Target, BolA-like protein 1 from Perkinsus: MSRATYTAILRKVTDRLKPTLINIIDDSAKHASHAPMRGSDRLETHFRVEVVSDGFKGLNRVQRQKLMYSILSEEMDSNPGGTVHALSMSCKTPDEVNNSNH

Starting binder, a 124-residue nanobody: QVQLVESGGGLVQAGGSLRLSCAASRRGGHINMMAWFRQAPGKEREFVAKIILINDDTTYGDSVKGRFTISRDNAEYLVYLQMDSLKPEDTAVYYCAATGIVVMSTSESWYSYWGQGTQVTVSS

A model of the two together, with the target as the first chain:
């Protein structure tokens, strides 16, 4: 049950962006060949995150990704103690989701 | 797969109190929000209360605000609905619901897991 990285992503993004929707999918098991494996334990290495927030207003796609990486910098494997190798993101505003749904 | 079991329903006089419980068994999914909905005979199911499990933020339907309190056990996926100042209009089947998504919407369409419901009857 201990999913420290999953929980950190959820808490940090929720606190910083106050999203109207956040969904986090841990794909680490599908990509086990890309990450170290130990007996019964698995690292949290691959995530897909959907975030809908007014915090993205005025930001283009690259700026939104940079904002998300800044929020989650400690979780990325480029930092000591971080395990996330791949972070796939959908970052939209509520208006963009409403227009997309027709 | 997540299973939800409600308990605590029953018959109570108007003005009385009742406490519902919902226990979730975790079997392969994340639960980040839990909620109570209710359905009176012949009516649409309506939102009662929800709690976001990571920060305990709560939201209440207008008809129960100030009378009902949603809370949870820190150590388990065990959620409570304390219902005070009950009215005959509160008579319904009460459903526990859960989802791995955190959304501000109170629409039932966002909830993936549902209990079978527990009857609450408030007599005048």
């Amino acid at each position: 049950m201990s999913r420290a990285t999953y929980t950190a992503i959820l808490r940090k993004v929720t606190d910083r962006l106050k999203p109207t929707l956040i969904n986090i999918i841990d794909d680490s098991a599908k990509h086990a060949s890309h990450a170290p494996m130990r007996g019964s334990d698995r690292l949290e290495t691959h995530f897909r995150v959907e975030v809908v927030s007014d915090g993205f207003k005025g930001l283009n796609r690259v700026q939104r990704q940079k904002l998300m990486y800044s929020i989650l910098s400690e979780e990325m494997d480029s930092n000591p103690g971080g395990t996330v190798h791949a972070l796939s993101m959908s970052c939209k505003t509520p208006d963009e989701v409403n227009n997309s749904n027709h | 797969q997540v299973q939800l079991v409600e308990s605590g329903g029953g018959l109570v006089q108007a003005g009385g109190s009742l406490r519902l419980s919902c226990a979730a068994s975790r079997r392969g999914g994340h639960i980040n929000m839990m909620a109570w909905f209710r359905q009176a005979p012949g009516k649409e199911r309506e939102f009662v209360a929800k709690i976001i499990l990571i920060n305990d933020d709560t939201t209440y339907g207008d008809s129960v605000k100030g009378r009902f309190t949603i809370s949870r056990d820190n150590a388990e996926y065990l959620v409570y609905l304390q219902m005070d100042s009950l009215k005959p209009e509160d008579t319904a089947v009460y459903y526990c619901a859960a989802t791995g998504i955190v959304v501000m919407s109170t629409s039932e369409s966002w909830y993936s897991y549902w209990g079978q419901g527990t009857q609450v009857t408030v007599s005048s």

The site spans a helix and a strand of the target. On the helix side, binder His30 (CDR1) rests against target Tyr6 and loop residue Arg3, binder Asn32 hydrogen-bonds to Tyr6 and touches Leu10, and binder Ile54 (CDR2) covers Leu10 and Arg11. CDR3 follows the strand, with binder Val102 and Met104 making backbone hydrogen bonds to target Ile22 and Thr20, respectively. Numbering is sequential along each chain, not by an antibody scheme. All structures and changes in binding here are computed, and none is measured.

Trial 1 swaps binder isoleucine 101 to proline and is predicted to diminish binding. Ile101 in CDR3 lies against target Asn23, whereas the proline variant cannot be placed reliably on the target, so the cause is unclear. The starting design remains the current lead.

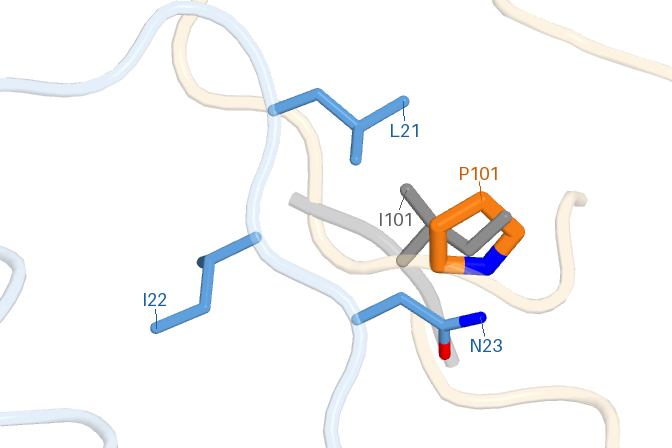
Isoleucine 101 to proline beside target Leu21, Ile22 and Asn23, with the old side chain gray, the new one orange and target residues blue. Only one of the repeated predictions is pictured each time, with dashes for its possible hydrogen bonds; the discussion ignores those that don't recur across predictions.

Trial 2 combines histidine 30 to valine with isoleucine 54 to leucine, and the pair is predicted to be deleterious. The old residues together cover target Arg3, Tyr6, Leu10 and Arg11, and no dependable binding position emerges with the new ones. Either swap could be responsible, and neither is kept.

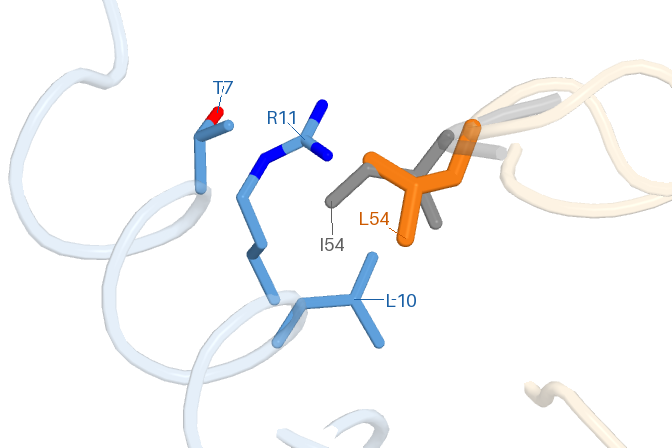
Isoleucine 54 to leucine, with target Thr7, Leu10 and Arg11.

Trial 3, isoleucine 54 to phenylalanine, is predicted to be neutral. The ring retains target Leu10 and Arg11 and reaches Thr14, but binder Asn32 loses its contact with Leu10. Gain and loss may cancel, and Ile54 stays.

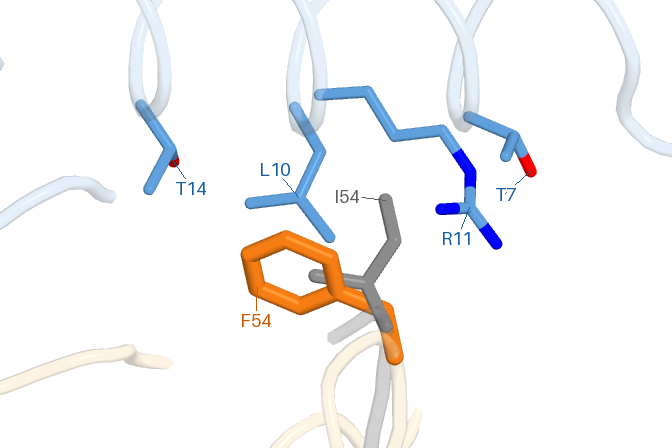
Isoleucine 54 to phenylalanine, with target Thr7, Leu10, Arg11 and Thr14.

In trial 4, valine 103 to phenylalanine is predicted to be damaging. Val103 in CDR3 sits against target Leu21, while the variant's placement is uncertain. A ring may be too bulky between the two residues that pair with the strand. The swap is dropped.

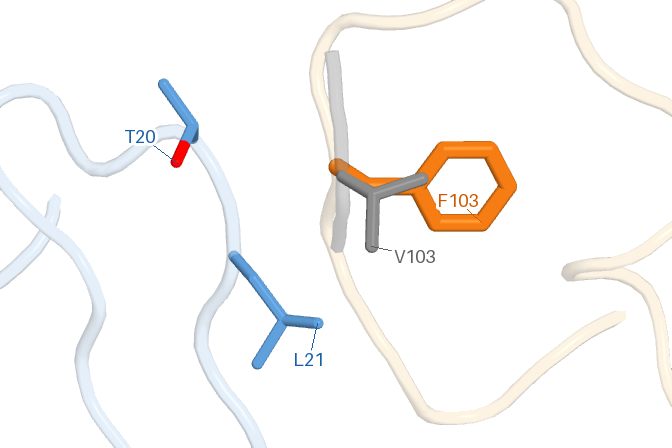
Valine 103 to phenylalanine near target Thr20 and Leu21.

Trial 5 changes methionine 104 to threonine, which is predicted to boost binding greatly. Both residues touch target Thr20 and share a backbone hydrogen bond with it, so these contacts do not explain the gain. One possibility is that threonine, being branched at its beta carbon, favors the extended backbone needed for strand pairing. This design becomes the current lead.

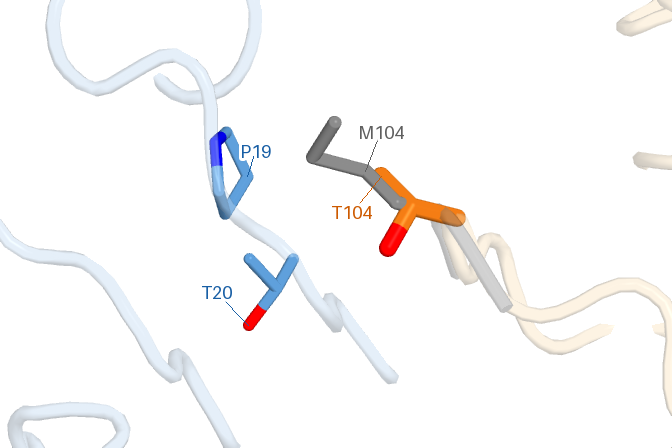
Methionine 104 to threonine beside target Pro19 and Thr20.

Trial 6, arginine 26 to serine, is predicted to leave binding about the same. Neither side chain at this CDR1 position makes lasting contact with the target, which probably explains why the charge is dispensable. The current lead keeps Arg26.

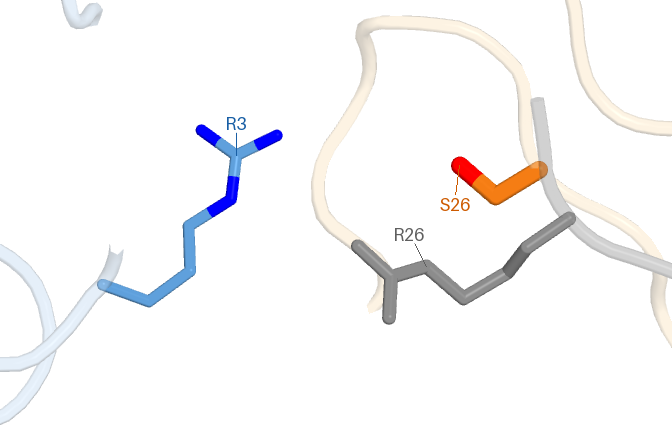
Arginine 26 to serine, with target Arg3.

Trial 7 pairs isoleucine 54 to arginine with isoleucine 101 to valine, and binding is predicted to diminish sharply. In the current lead, Ile54 lies on target Leu10 and Arg11, with a backbone hydrogen bond to the latter, and Ile101 touches target Leu21 and Asn23. The variant has no trustworthy bound model and is discarded. A positive charge next to Arg11 is a plausible cause, though not isolated here.

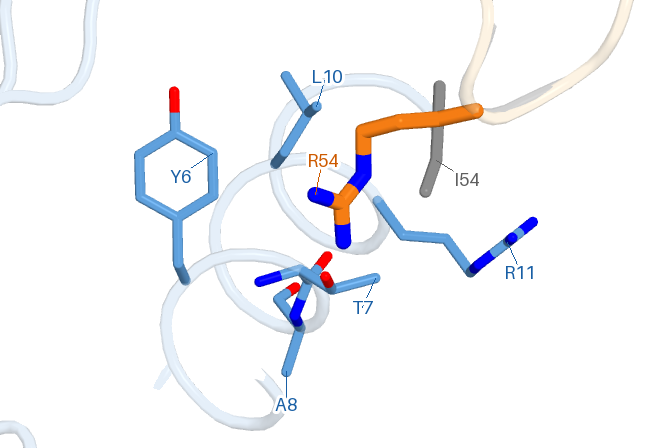
Isoleucine 54 to arginine, overlaid on the earlier design's pose, with target Tyr6, Thr7, Ala8, Leu10 and Arg11.

In trial 8, histidine 30 to tyrosine and threonine 104 to arginine are together predicted to be neutral. Tyr30 preserves the contacts with target Arg3 and Tyr6 and adds a hydrogen bond to target Asp26. Arg104 engages target Thr20 as threonine does. The extra bond brings no net gain, and the current lead stands.

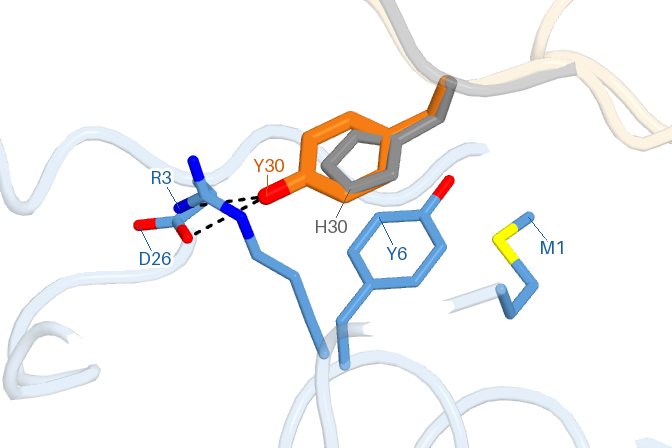
Histidine 30 to tyrosine among target Met1, Arg3, Tyr6 and Asp26.

Trial 9 takes histidine 30 to tyrosine alone, and it is predicted to be beneficial. The ring again lies against target Arg3 and Tyr6, and the longer side chain both touches and hydrogen-bonds to target Asp26, whose carboxylate is a natural partner for a hydroxyl. By comparison, Arg104 seems to have offset this benefit in trial 8. Tyr30 joins Thr104 in the current lead.

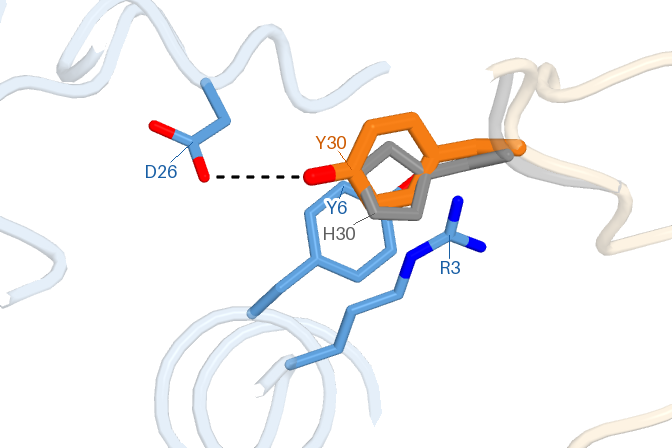
Histidine 30 to tyrosine, with target Arg3, Tyr6 and Asp26.

Trial 10 swaps arginine 26 to serine and isoleucine 101 to valine, a combination predicted to be tolerated without gain. Binder Arg26 now rests against target Arg3, so serine removes both a contact and a likely repulsion. Val101 still reaches target Leu21 and Asn23, suggesting that isoleucine's extra carbon adds little. Neither swap is carried forward.

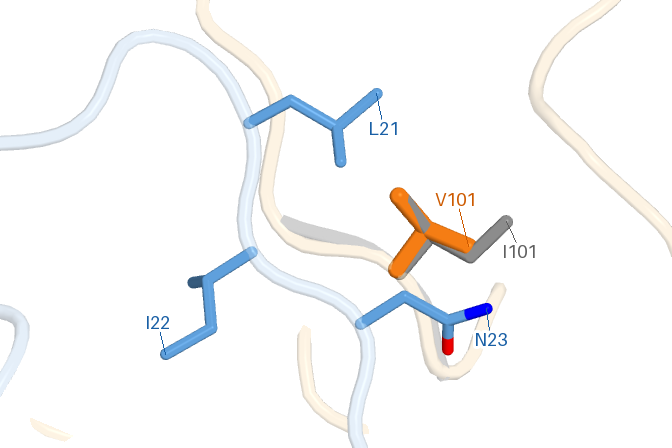
Isoleucine 101 to valine alongside target Leu21, Ile22 and Asn23.

For trial 11, arginine 27 to glutamate, the predicted effect is neutral. This CDR1 position has no persistent target partner before or after, so the reversed charge apparently has little to act on. Arg27 stays.

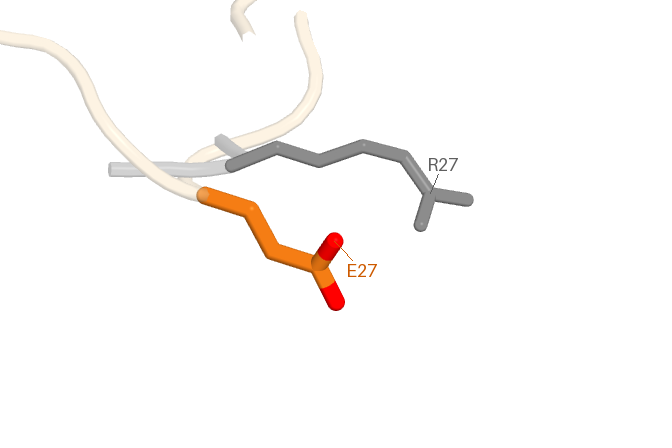
Arginine 27 to glutamate, with no target residue near enough to draw.

Trial 12 changes glycine 100 to leucine and isoleucine 101 to tryptophan, and is predicted to be severely damaging. Gly100 only grazes target Tyr6, and Ile101 fits against target Leu21 and Asn23. With both enlarged, the binder finds no convincing position, perhaps because CDR3 lacks room for the added bulk. Both swaps are dropped.

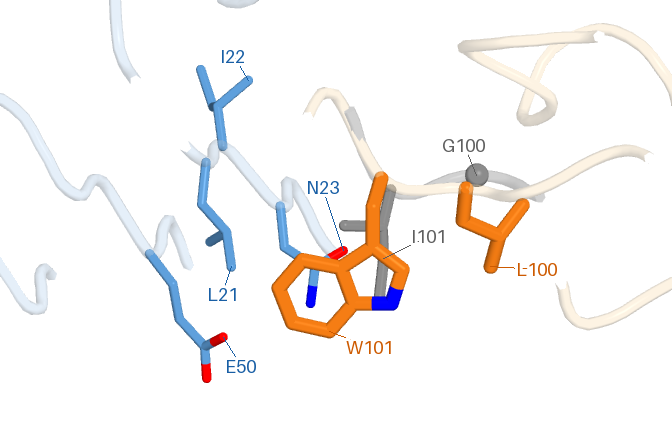
Isoleucine 101 to tryptophan and glycine 100 to leucine, with target Leu21, Ile22, Asn23 and Glu50.

In trial 13, arginine 26 to glutamine with threonine 104 to asparagine is predicted to make little difference. Gln26 replaces the like-charge pairing with a hydrogen bond to target Arg3, and Asn104 maintains the backbone bond and contact with target Thr20. Each swap may be neutral, or their effects may cancel. The current lead is unchanged.

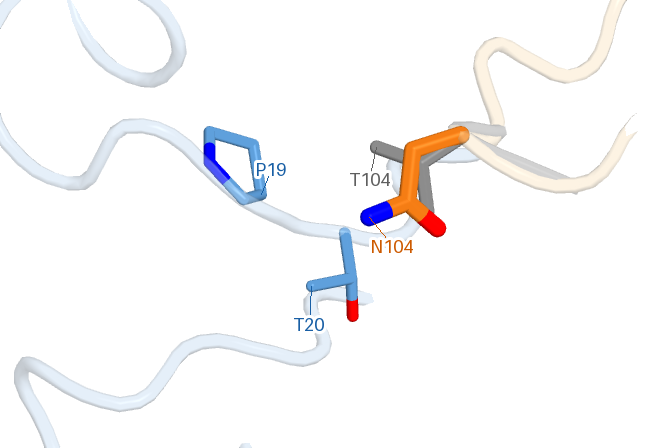
Threonine 104 to asparagine next to target Pro19 and Thr20.

Trial 14, isoleucine 54 to glutamine plus threonine 104 to leucine, is predicted to be strongly deleterious. Ile54 holds target Leu10 and Arg11, and Thr104 holds target Thr20, but the replacements' contacts cannot be assigned. Losing a hydrophobic partner for Leu10, undoing the threonine gain, or both could account for this. Neither is kept.

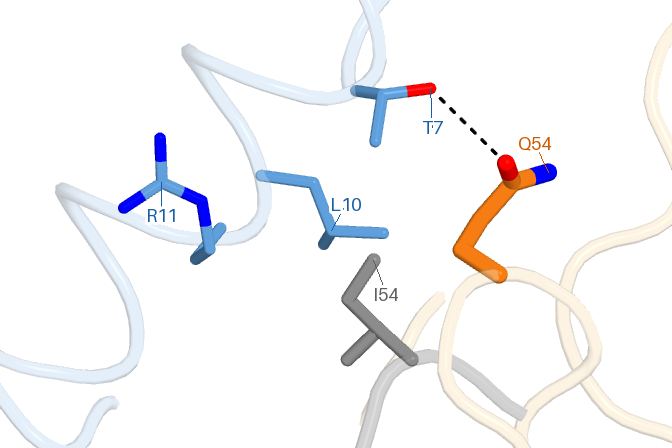
Isoleucine 54 to glutamine near target Thr7, Leu10 and Arg11.

Trial 15 swaps valine 103 to isoleucine, which is predicted to diminish binding. Both residues touch target Leu21, so the contacts offer no explanation. Taken with the phenylalanine result, the loss suggests limited room here. Val103 stays.

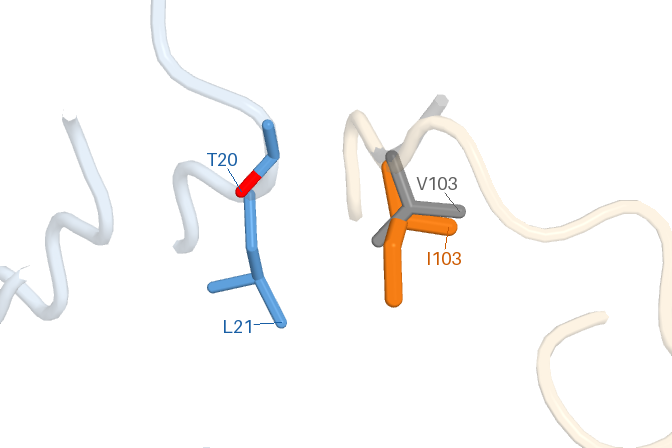
Valine 103 to isoleucine beside target Thr20 and Leu21.

In trial 16, tyrosine 30 to valine and valine 103 to tryptophan are jointly predicted to be highly damaging. Tyr30 engages target Arg3, Tyr6 and Asp26, and Val103 meets target Leu21, while the variant yields no reliable complex. Valine lacks tyrosine's ring and hydroxyl, and tryptophan may crowd the strand, so both could contribute. The pair is discarded.

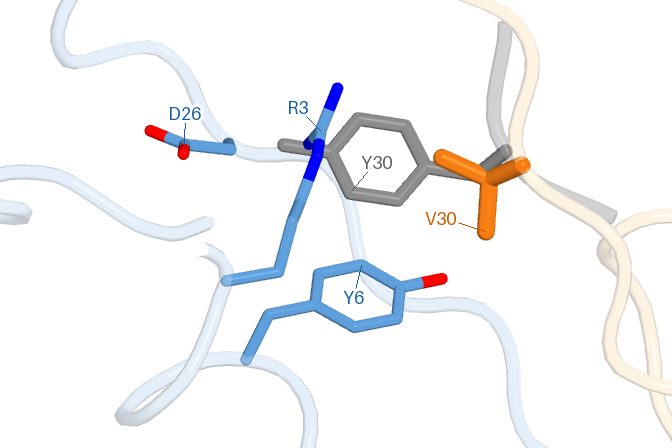
Tyrosine 30 to valine, with target Arg3, Tyr6 and Asp26.

Trial 17 combines isoleucine 101 to proline with valine 103 to threonine, and is predicted to be advantageous. Thr103, about the size of valine, trades contact with target Leu21 for a hydrogen bond to the backbone of target Thr20. Pro101 keeps target Asn23 but leaves Leu21. Elsewhere, binder Ile54 shifts its packing from target Arg11 to Thr14, and binder Val102 loses its packing against target Ile22 while retaining the backbone bond. Proline alone is unfavorable in the starting design, so the new hydrogen bond is a tempting explanation, but the background also differs and neither swap is isolated here. Both enter the current lead.

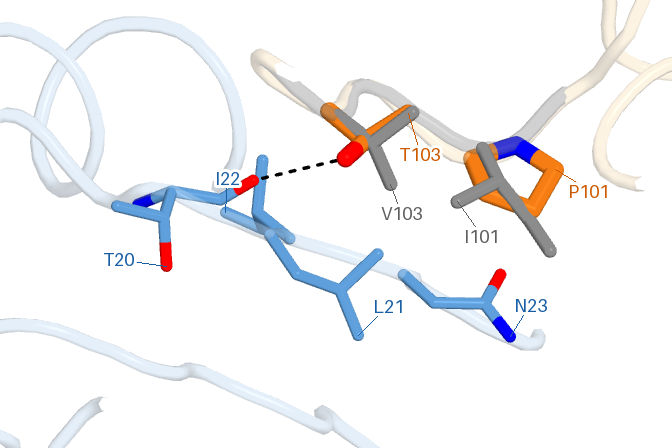
Isoleucine 101 to proline and valine 103 to threonine along target Thr20, Leu21, Ile22 and Asn23.

The best design overall carries Tyr30, Pro101, Thr103 and Thr104. Its interface is modelled with confidence, and it is predicted to bind far better than the starting design.

Final sequence: QVQLVESGGGLVQAGGSLRLSCAASRRGGYINMMAWFRQAPGKEREFVAKIILINDDTTYGDSVKGRFTISRDNAEYLVYLQMDSLKPEDTAVYYCAATGPVTTSTSESWYSYWGQGTQVTVSS

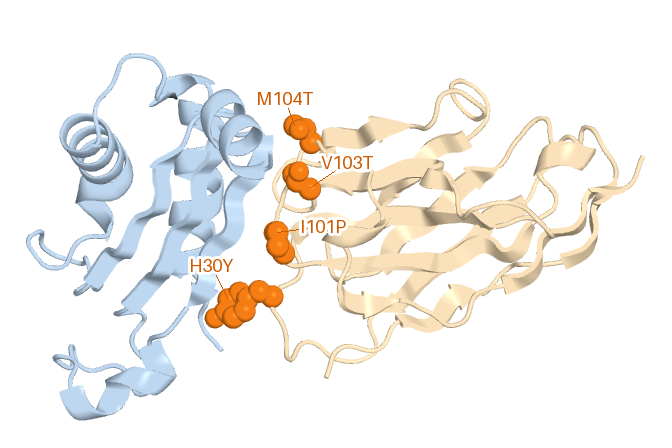
The whole final complex, with the target pale blue, the binder pale orange and side chains that differ from the start as orange spheres.

The predictions favor a binder that pairs with this target's strand while covering its helix. Along the strand, binder positions 102 and 104 supply backbone hydrogen bonds to target Ile22 and Thr20, and binder Trp110 covers target Leu21. Threonine is the preferred residue at 104 and gives the largest predicted gain. Position 103 favors a small side chain, either valine or, alongside Pro101, a hydrogen-bonding threonine. Position 101 accepts isoleucine or valine, and proline depending on context.

On the helix side, the predictions favor tyrosine at binder position 30, with its ring against target Arg3 and Tyr6 and hydrogen bonds to target Asp26 and, in the final model, Arg42. Binder Gly29 and Asn32 add hydrogen bonds to target Arg3 and Tyr6, respectively. Position 54 suits a hydrophobic side chain over target Leu10, with isoleucine and phenylalanine faring alike.

The models argue against anything larger than valine at 103. On the weaker evidence of paired swaps, they also disfavor bulk at 100 and 101, arginine or glutamine at 54, and valine at 30. Changing the charge at peripheral binder positions 26 and 27 brings no predicted benefit.